Side-chain edits in a nanobody against a Snodgrassella lysozyme inhibitor domain protein

The target was a C-type lysozyme inhibitor domain-containing protein from Snodgrassella.

Target sequence: MKKLLLLFLFGFSFQYSFGEEFKCLLENGKTVDLKINQNTVKYAYGKPNDLELVFSMAKSKLEFYRRDADNSMLMRLPYGGVYYEFGGDNKGPFLQIKNKKGRITFKSYCAD

Starting nanobody, numbered sequentially rather than by an antibody scheme: QLQLVESGGGLVQAGGSLRLSCTASGSTQYMGWFRQGPGKEREFVAVISWSTGSTYYVDSVKGRFTISRDNAKNTLYLQMNSLKSEDTAVYYCAAGNKYLFLLQYWGKGTRVTVSS

Folding the sequences together gives this model.
Amino acid sequence: MKKLLLLFLFGFSFQYSFGEEFKCLLENGKTVDLKINQNTVKYAYGKPNDLELVFSMAKSKLEFYRRDADNSMLMRLPYGGVYYEFGGDNKGPFLQIKNKKGRITFKSYCAD
Amino acid sequence: QLQLVESGGGLVQAGGSLRLSCTASGSTQYMGWFRQGPGKEREFVAVISWSTGSTYYVDSVKGRFTISRDNAKNTLYLQMNSLKSEDTAVYYCAAGNKYLFLLQYWGKGTRVTVSS
């Protein structure tokens, strides 16, 4: 991938895209950053200089569910005995945590 | 305002194949397929990132369905092989610009019926 940097030096405009990212400042003041590459998913949560939780797993662990209210999907990562879920509705994108019994125990919308 | 037009639905025998198309009136970052079977709620089928080509599928269609794109035609495809009666549904094209999990634009749907 290093040739993309050299091409920028010659003024060419290339769309450099390596994977999917969901990153936002949540209303609780924390940042969530979810990166989905070819084979892995990386989750990072916390303040920019003081991350509280970071984990990685195989991309195949990423699950998708349908959302009834807005016809979008809900993405899920199973980690630490709970589900980290990413979605959006008419108030915007959000992070939520769901326990194994199906109860939402945390939810925060992107502030921006 | 983005417009999505599906085509390619029809009647097909179990075990058969069908290819759905969806043409977008403009650029999007993510496109995908959802379906709603008789008496059922709408469910996710597949989504593709337009820029990277990365694909994601619901487990029930893995190995049978292939989502793909033609960037020059702004057209999304769903190749459906080894069709089963439970694949009978209205298939909707959907698109979004910012997040893989937030598809804001919807087509009117195309009907697929899989018989005996």

All structures and outcomes here were computed, not measured, and real binding may differ.

The first variant carried T52S, and neither it nor the starting design was predicted to be the better binder. The binder's T52, in CDR2, lay against the target's S17 and G19 and hydrogen-bonded to its E20. Serine, which has the hydroxyl without the methyl, kept the bond and gave up the packing. Two framework contacts also went, from R42 to the target's N71 and from V47 to its M73. These losses seemed to cost little, and the starting design was retained.

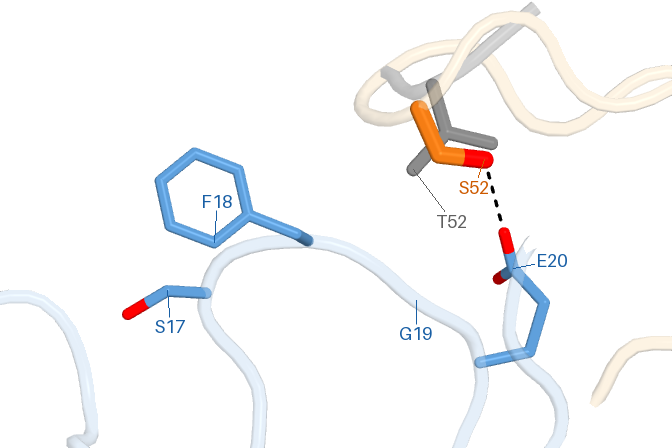
T52S beside target residues S17, G19 and E20, with the old side chain in gray, the new one in orange and the target's residues in blue. Only one of the repeated predictions is pictured each time, with dashes for its possible hydrogen bonds; the text goes by what most predictions agree on, which may be fewer bonds.

The model suggested that Y99F left affinity higher than before. In CDR3, the tyrosine had rested on the target's F22 and P93. Phenylalanine kept F22 and exchanged P93 for the strand residues E20, E21 and I36, while the binder's L102 shifted from the target's G88 to P93. The same two framework contacts dropped out again. Without a hydroxyl to accommodate, the ring probably settled more easily against the strands. This became the best design so far.

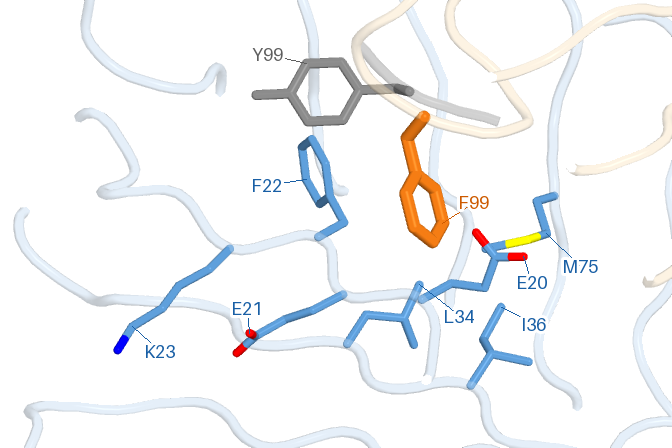
Y99F with the target's E20, E21, F22 and I36.

With L100H applied to that design, binding was expected to weaken sharply. The leucine, also in CDR3, only grazed the target's I36 and M73, yet with histidine the nanobody could not be placed reliably on the target. That left no new contacts to inspect, though a polar ring may be a poor match for such greasy neighbours. Leucine stayed.

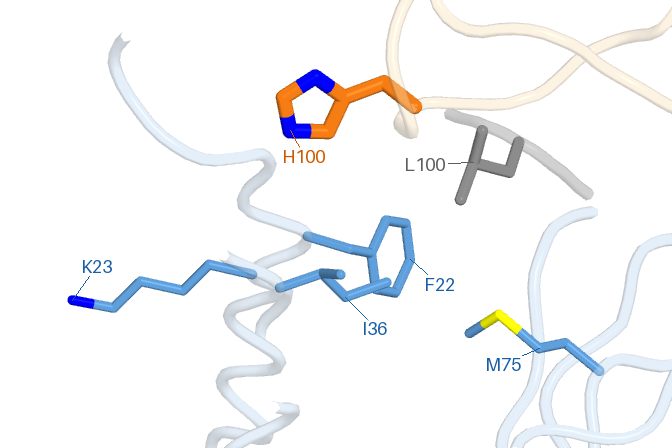
L100H laid onto the earlier design's pose, near the target's F22, I36 and M75.

As for K98R, the binder ended up with better predicted binding. The lysine at this CDR3 position had made no lasting contact with the target, whereas arginine lay against the target's F22 and formed a salt bridge with its D112. Both side chains are positive, so the gain probably came from arginine's reach and its flat guanidinium group, which suits both aromatic rings and carboxylates. The edit was carried forward with Y99F.

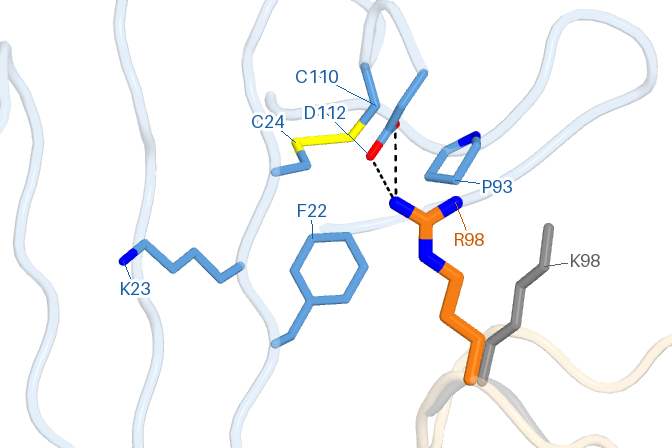
K98R with the target's F22, P93 and D112.

For this binder, T52Y was roughly neutral in the prediction. Threonine had touched the target's G19 and E20 and hydrogen-bonded to the latter. Tyrosine lost the bond but kept both packing partners and added the target's F18. The extra surface may have paid for the missing bond, but with no net gain the edit was not kept.

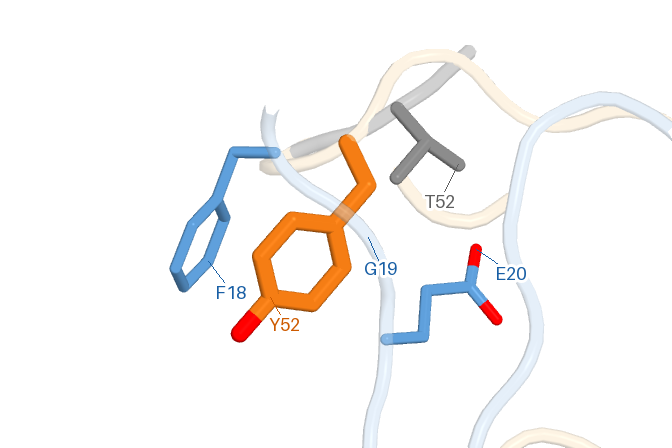
T52Y next to the target's F18, G19 and E20.

Between the best design so far and the R98S variant, the better predicted binder was the existing design. Serine made no consistent contact, so both the packing on the target's F22 and the salt bridge to its D112 disappeared. Together with the lysine result, this suggested that position 98 paid off when its side chain actually engaged those residues.

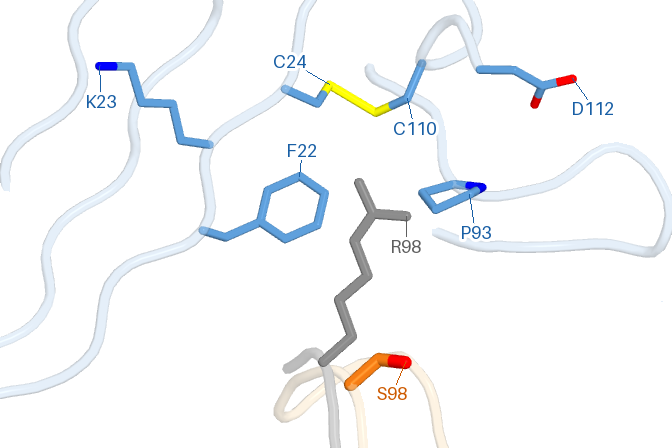
R98S with the target's F22 and D112.

According to the model, Y56K left affinity far lower than before. The binder's Y56, at the end of CDR2, had lain against the target's helix residue K59 and strand residue F64. The lysine variant gave no trustworthy bound arrangement. A likely reading is that it removed an aromatic partner for F64 while bringing a positive charge close to K59. Tyrosine was retained.

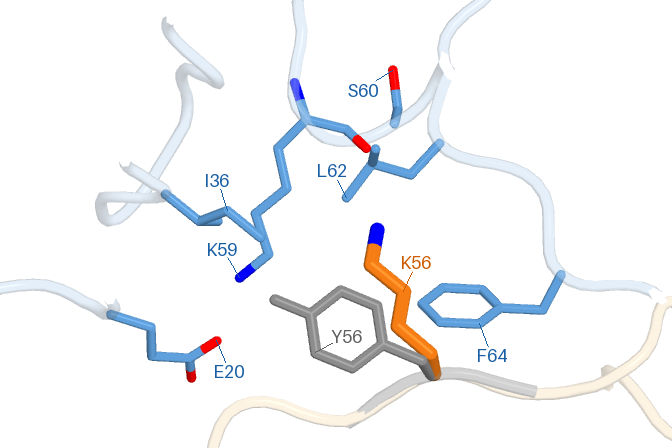
Y56K superimposed on the earlier design's pose, with the target's I36, K59, L62 and F64.

When V47M was applied, binding was expected to persist about unchanged. The framework valine only brushed the target's M73, and the longer methionine made proper contact with it. Elsewhere, however, the binder's R98 lost its salt bridge to the target's D112. The two changes may have cancelled out, and valine stayed.

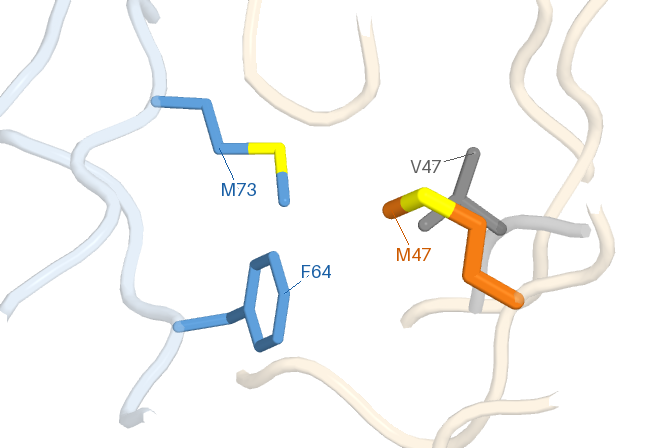
V47M near the target's F64 and M73.

With F99P, the binder ended up binding far worse in the model. Phenylalanine had covered the target's E20, E21, F22 and I36, and with proline no dependable complex emerged. Proline offers much less surface and restricts the backbone, so it may have disturbed the shape of CDR3 as well as vacating that patch. The edit was dropped.

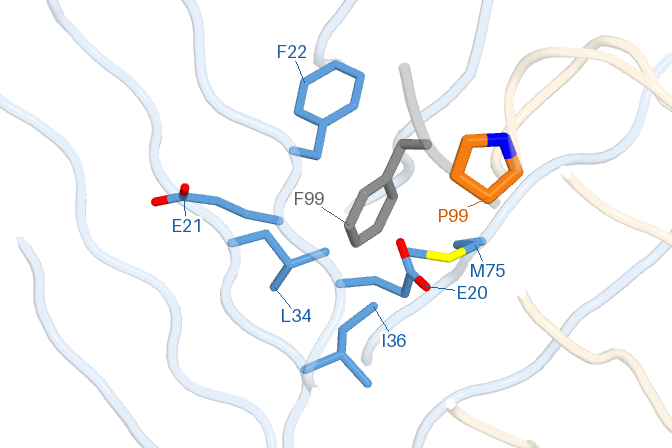
F99P with the target's E20, E21, F22 and I36.

S54I was predicted to help binding. The CDR2 serine had been only just within reach of the target's E20 and K59, while isoleucine sat against both and against N37. The binder's T55 also gained a backbone hydrogen bond to the target's K59, and its L100 picked up the target's M75. Charged residues have carbon stems that a hydrophobic side chain can lean on, which may explain why isoleucine suited this polar spot. S54I + K98R + Y99F became the best design so far.

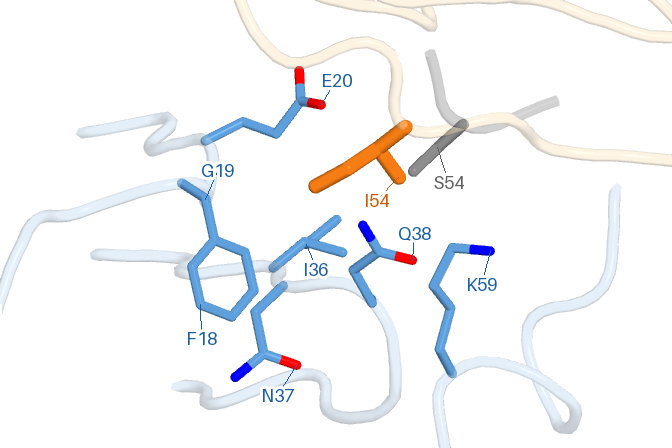
S54I among the target's E20, N37 and K59.

Of that design and its L100F variant, the variant was the weaker predicted binder. Leucine had contacted the target's F64 and M75, and phenylalanine kept F64 but traded M75 for E20. The binder's I54 left the target's E20 and K59 for G19. In the framework, R42 replaced E41 in packing against the target's R66, bringing two positive charges together. The bulkier ring seemed to nudge the whole interface, and leucine was kept.

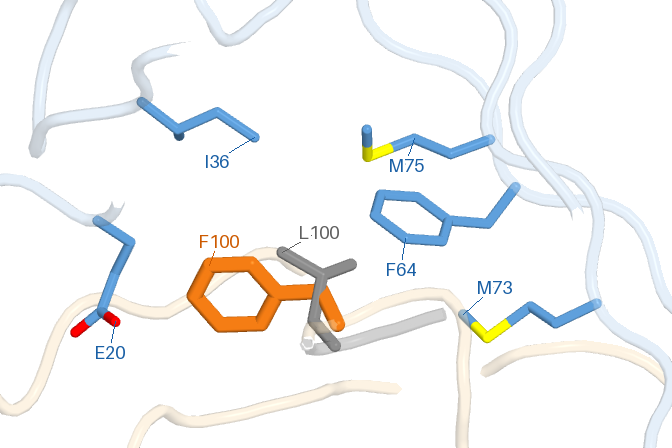
L100F with the target's E20, F64 and M75.

T52S came up again, now on the design containing I54, and the model put affinity far lower than before. Serine still touched the target's G19 and E20, but this time the hydrogen bond to E20 was lost. The binder's I54 also slid from the target's E20 to G19, and its R98 came off the target's F22. An edit tolerated in the starting design was thus rejected here, perhaps because threonine's methyl now helped hold the loop in place.

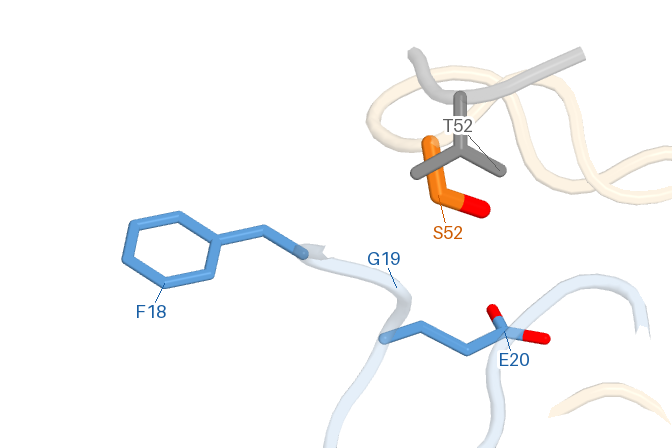
T52S alongside the target's F18, G19 and E20.

With T55A applied, the hold on the target was expected to weaken greatly. The binder's T55 bonded to the target's K59 through the backbone, and alanine did the same. The only loss was the packing of neighbouring I54 on the target's E20, so the contacts did not really explain a drop this large. The branched threonine might have supported the conformation of CDR2, and it stayed.

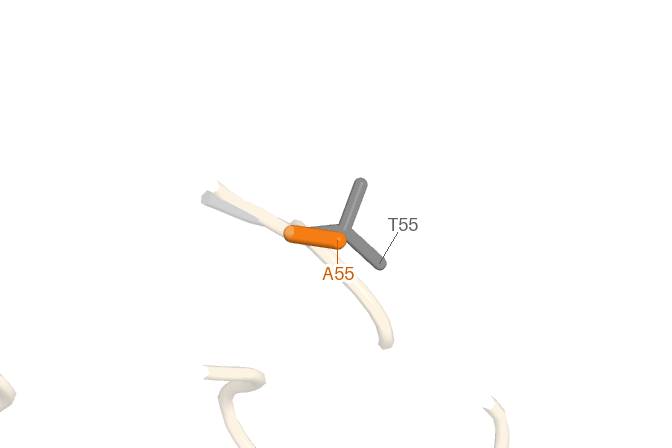
T55A, with no target residue close enough to be drawn.

As for Y56G, predicted binding ended up far worse. Tyrosine had by now spanned the target's I36, K59, L62 and F64, whereas glycine scarcely reached F64. The binder's I54, R98 and F99 lost their packing on the target's K59, F22 and E20, respectively, and new contacts from its V47, S49 and I54 did not compensate. Since lysine had also fared badly, the broad ring was probably what this site needed. Tyrosine again remained.

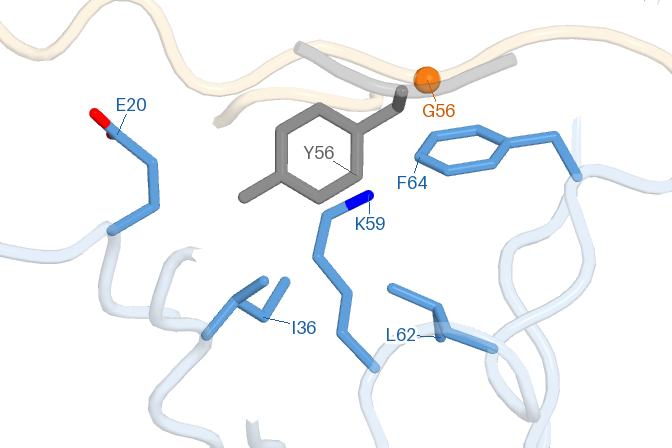
Y56G with the target's I36, K59, L62 and F64.

For this binder, L102F severely hindered modelled binding. The CDR3 leucine had touched the target's P93, and phenylalanine added G88 and G92, while the binder's R98 also reached P93. Further away, however, the binder's I54, Y56 and L100 lost contact with the target's E20, I36 and F64, respectively. The larger ring may have gained its local contacts by levering more valuable ones apart. It was not carried forward.

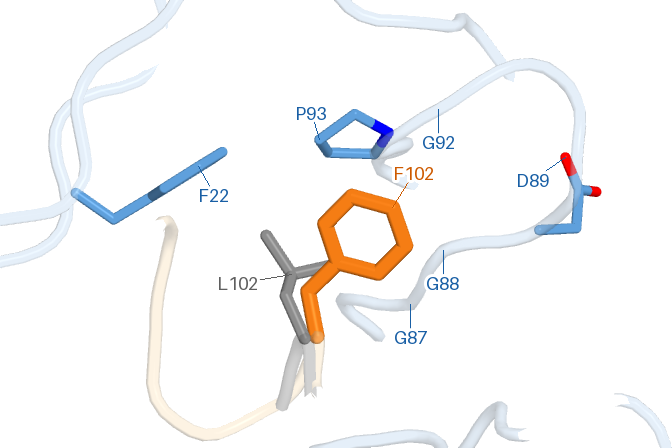
L102F beside the target's G88, G92 and P93.

Between the best design so far and the T52M variant, the existing design was by far the better predicted binder. Methionine lay along the target's S17, F18 and E20 and made a backbone hydrogen bond with Q38, but gave up threonine's contact with G19 and its bond to E20. The binder's S49 gained packing on the target's E20, S51 bonded to that glutamate, and Y56 bonded to the backbone of the target's L62. Against that, Y56 lost the target's I36 and the binder's L100 lost its contact with the target's M75. The new polar contacts apparently could not replace the original fit.

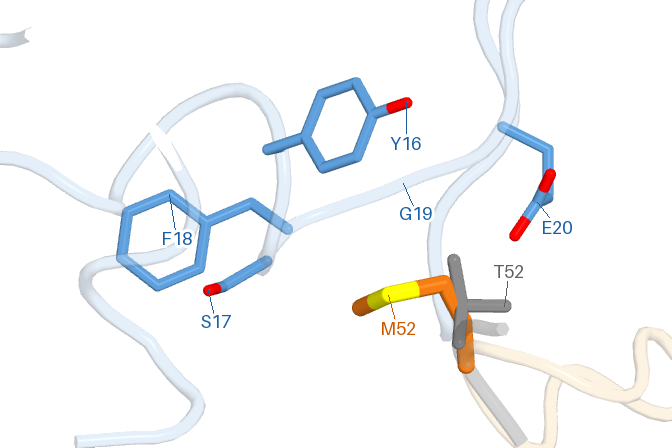
T52M with the target's S17, F18, G19 and E20.

The best design overall was S54I + K98R + Y99F, which had a confidently modelled interface and was predicted to bind far better than the starting nanobody.

Final sequence: QLQLVESGGGLVQAGGSLRLSCTASGSTQYMGWFRQGPGKEREFVAVISWSTGITYYVDSVKGRFTISRDNAKNTLYLQMNSLKSEDTAVYYCAAGNRFLFLLQYWGKGTRVTVSS

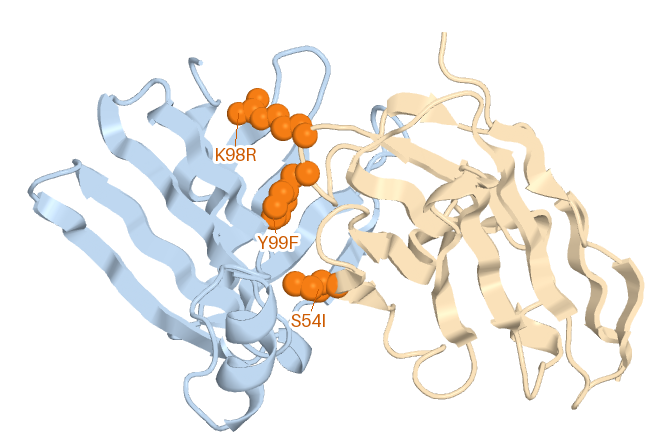
The whole final complex, with the target in pale blue, the binder in pale orange and the side chains of S54I + K98R + Y99F as orange spheres.

Taken together, the predictions favored a hydrophobic CDR3 of closely matched size on the target's strands. That meant phenylalanine at 99 against the target's F22 and I36, leucine at 100 against its F64 and M75, and leucine at 102 against its loop residue P93, with arginine at 98 reaching its F22 and D112. The binder's F101, F34 and F44 all met the target's M73, and its E41 paired with the target's R66, but none of these was edited, so their importance was untested.

Around CDR2, the predictions favored isoleucine at 54, threonine at 55 and tyrosine at 56, all engaging the target's K59. They also favored threonine at 52, which joined the binder's Y30 and S49 in hydrogen-bonding to the target's E20. That position tolerated serine and tyrosine early on, but neither serine nor methionine once I54 was present. The changes they argued against were histidine at 100, proline at 99, serine at 98, alanine at 55, removing the ring at 56, and enlarging the leucine at 100 or 102 to phenylalanine, even where the larger side chain made new contacts of its own.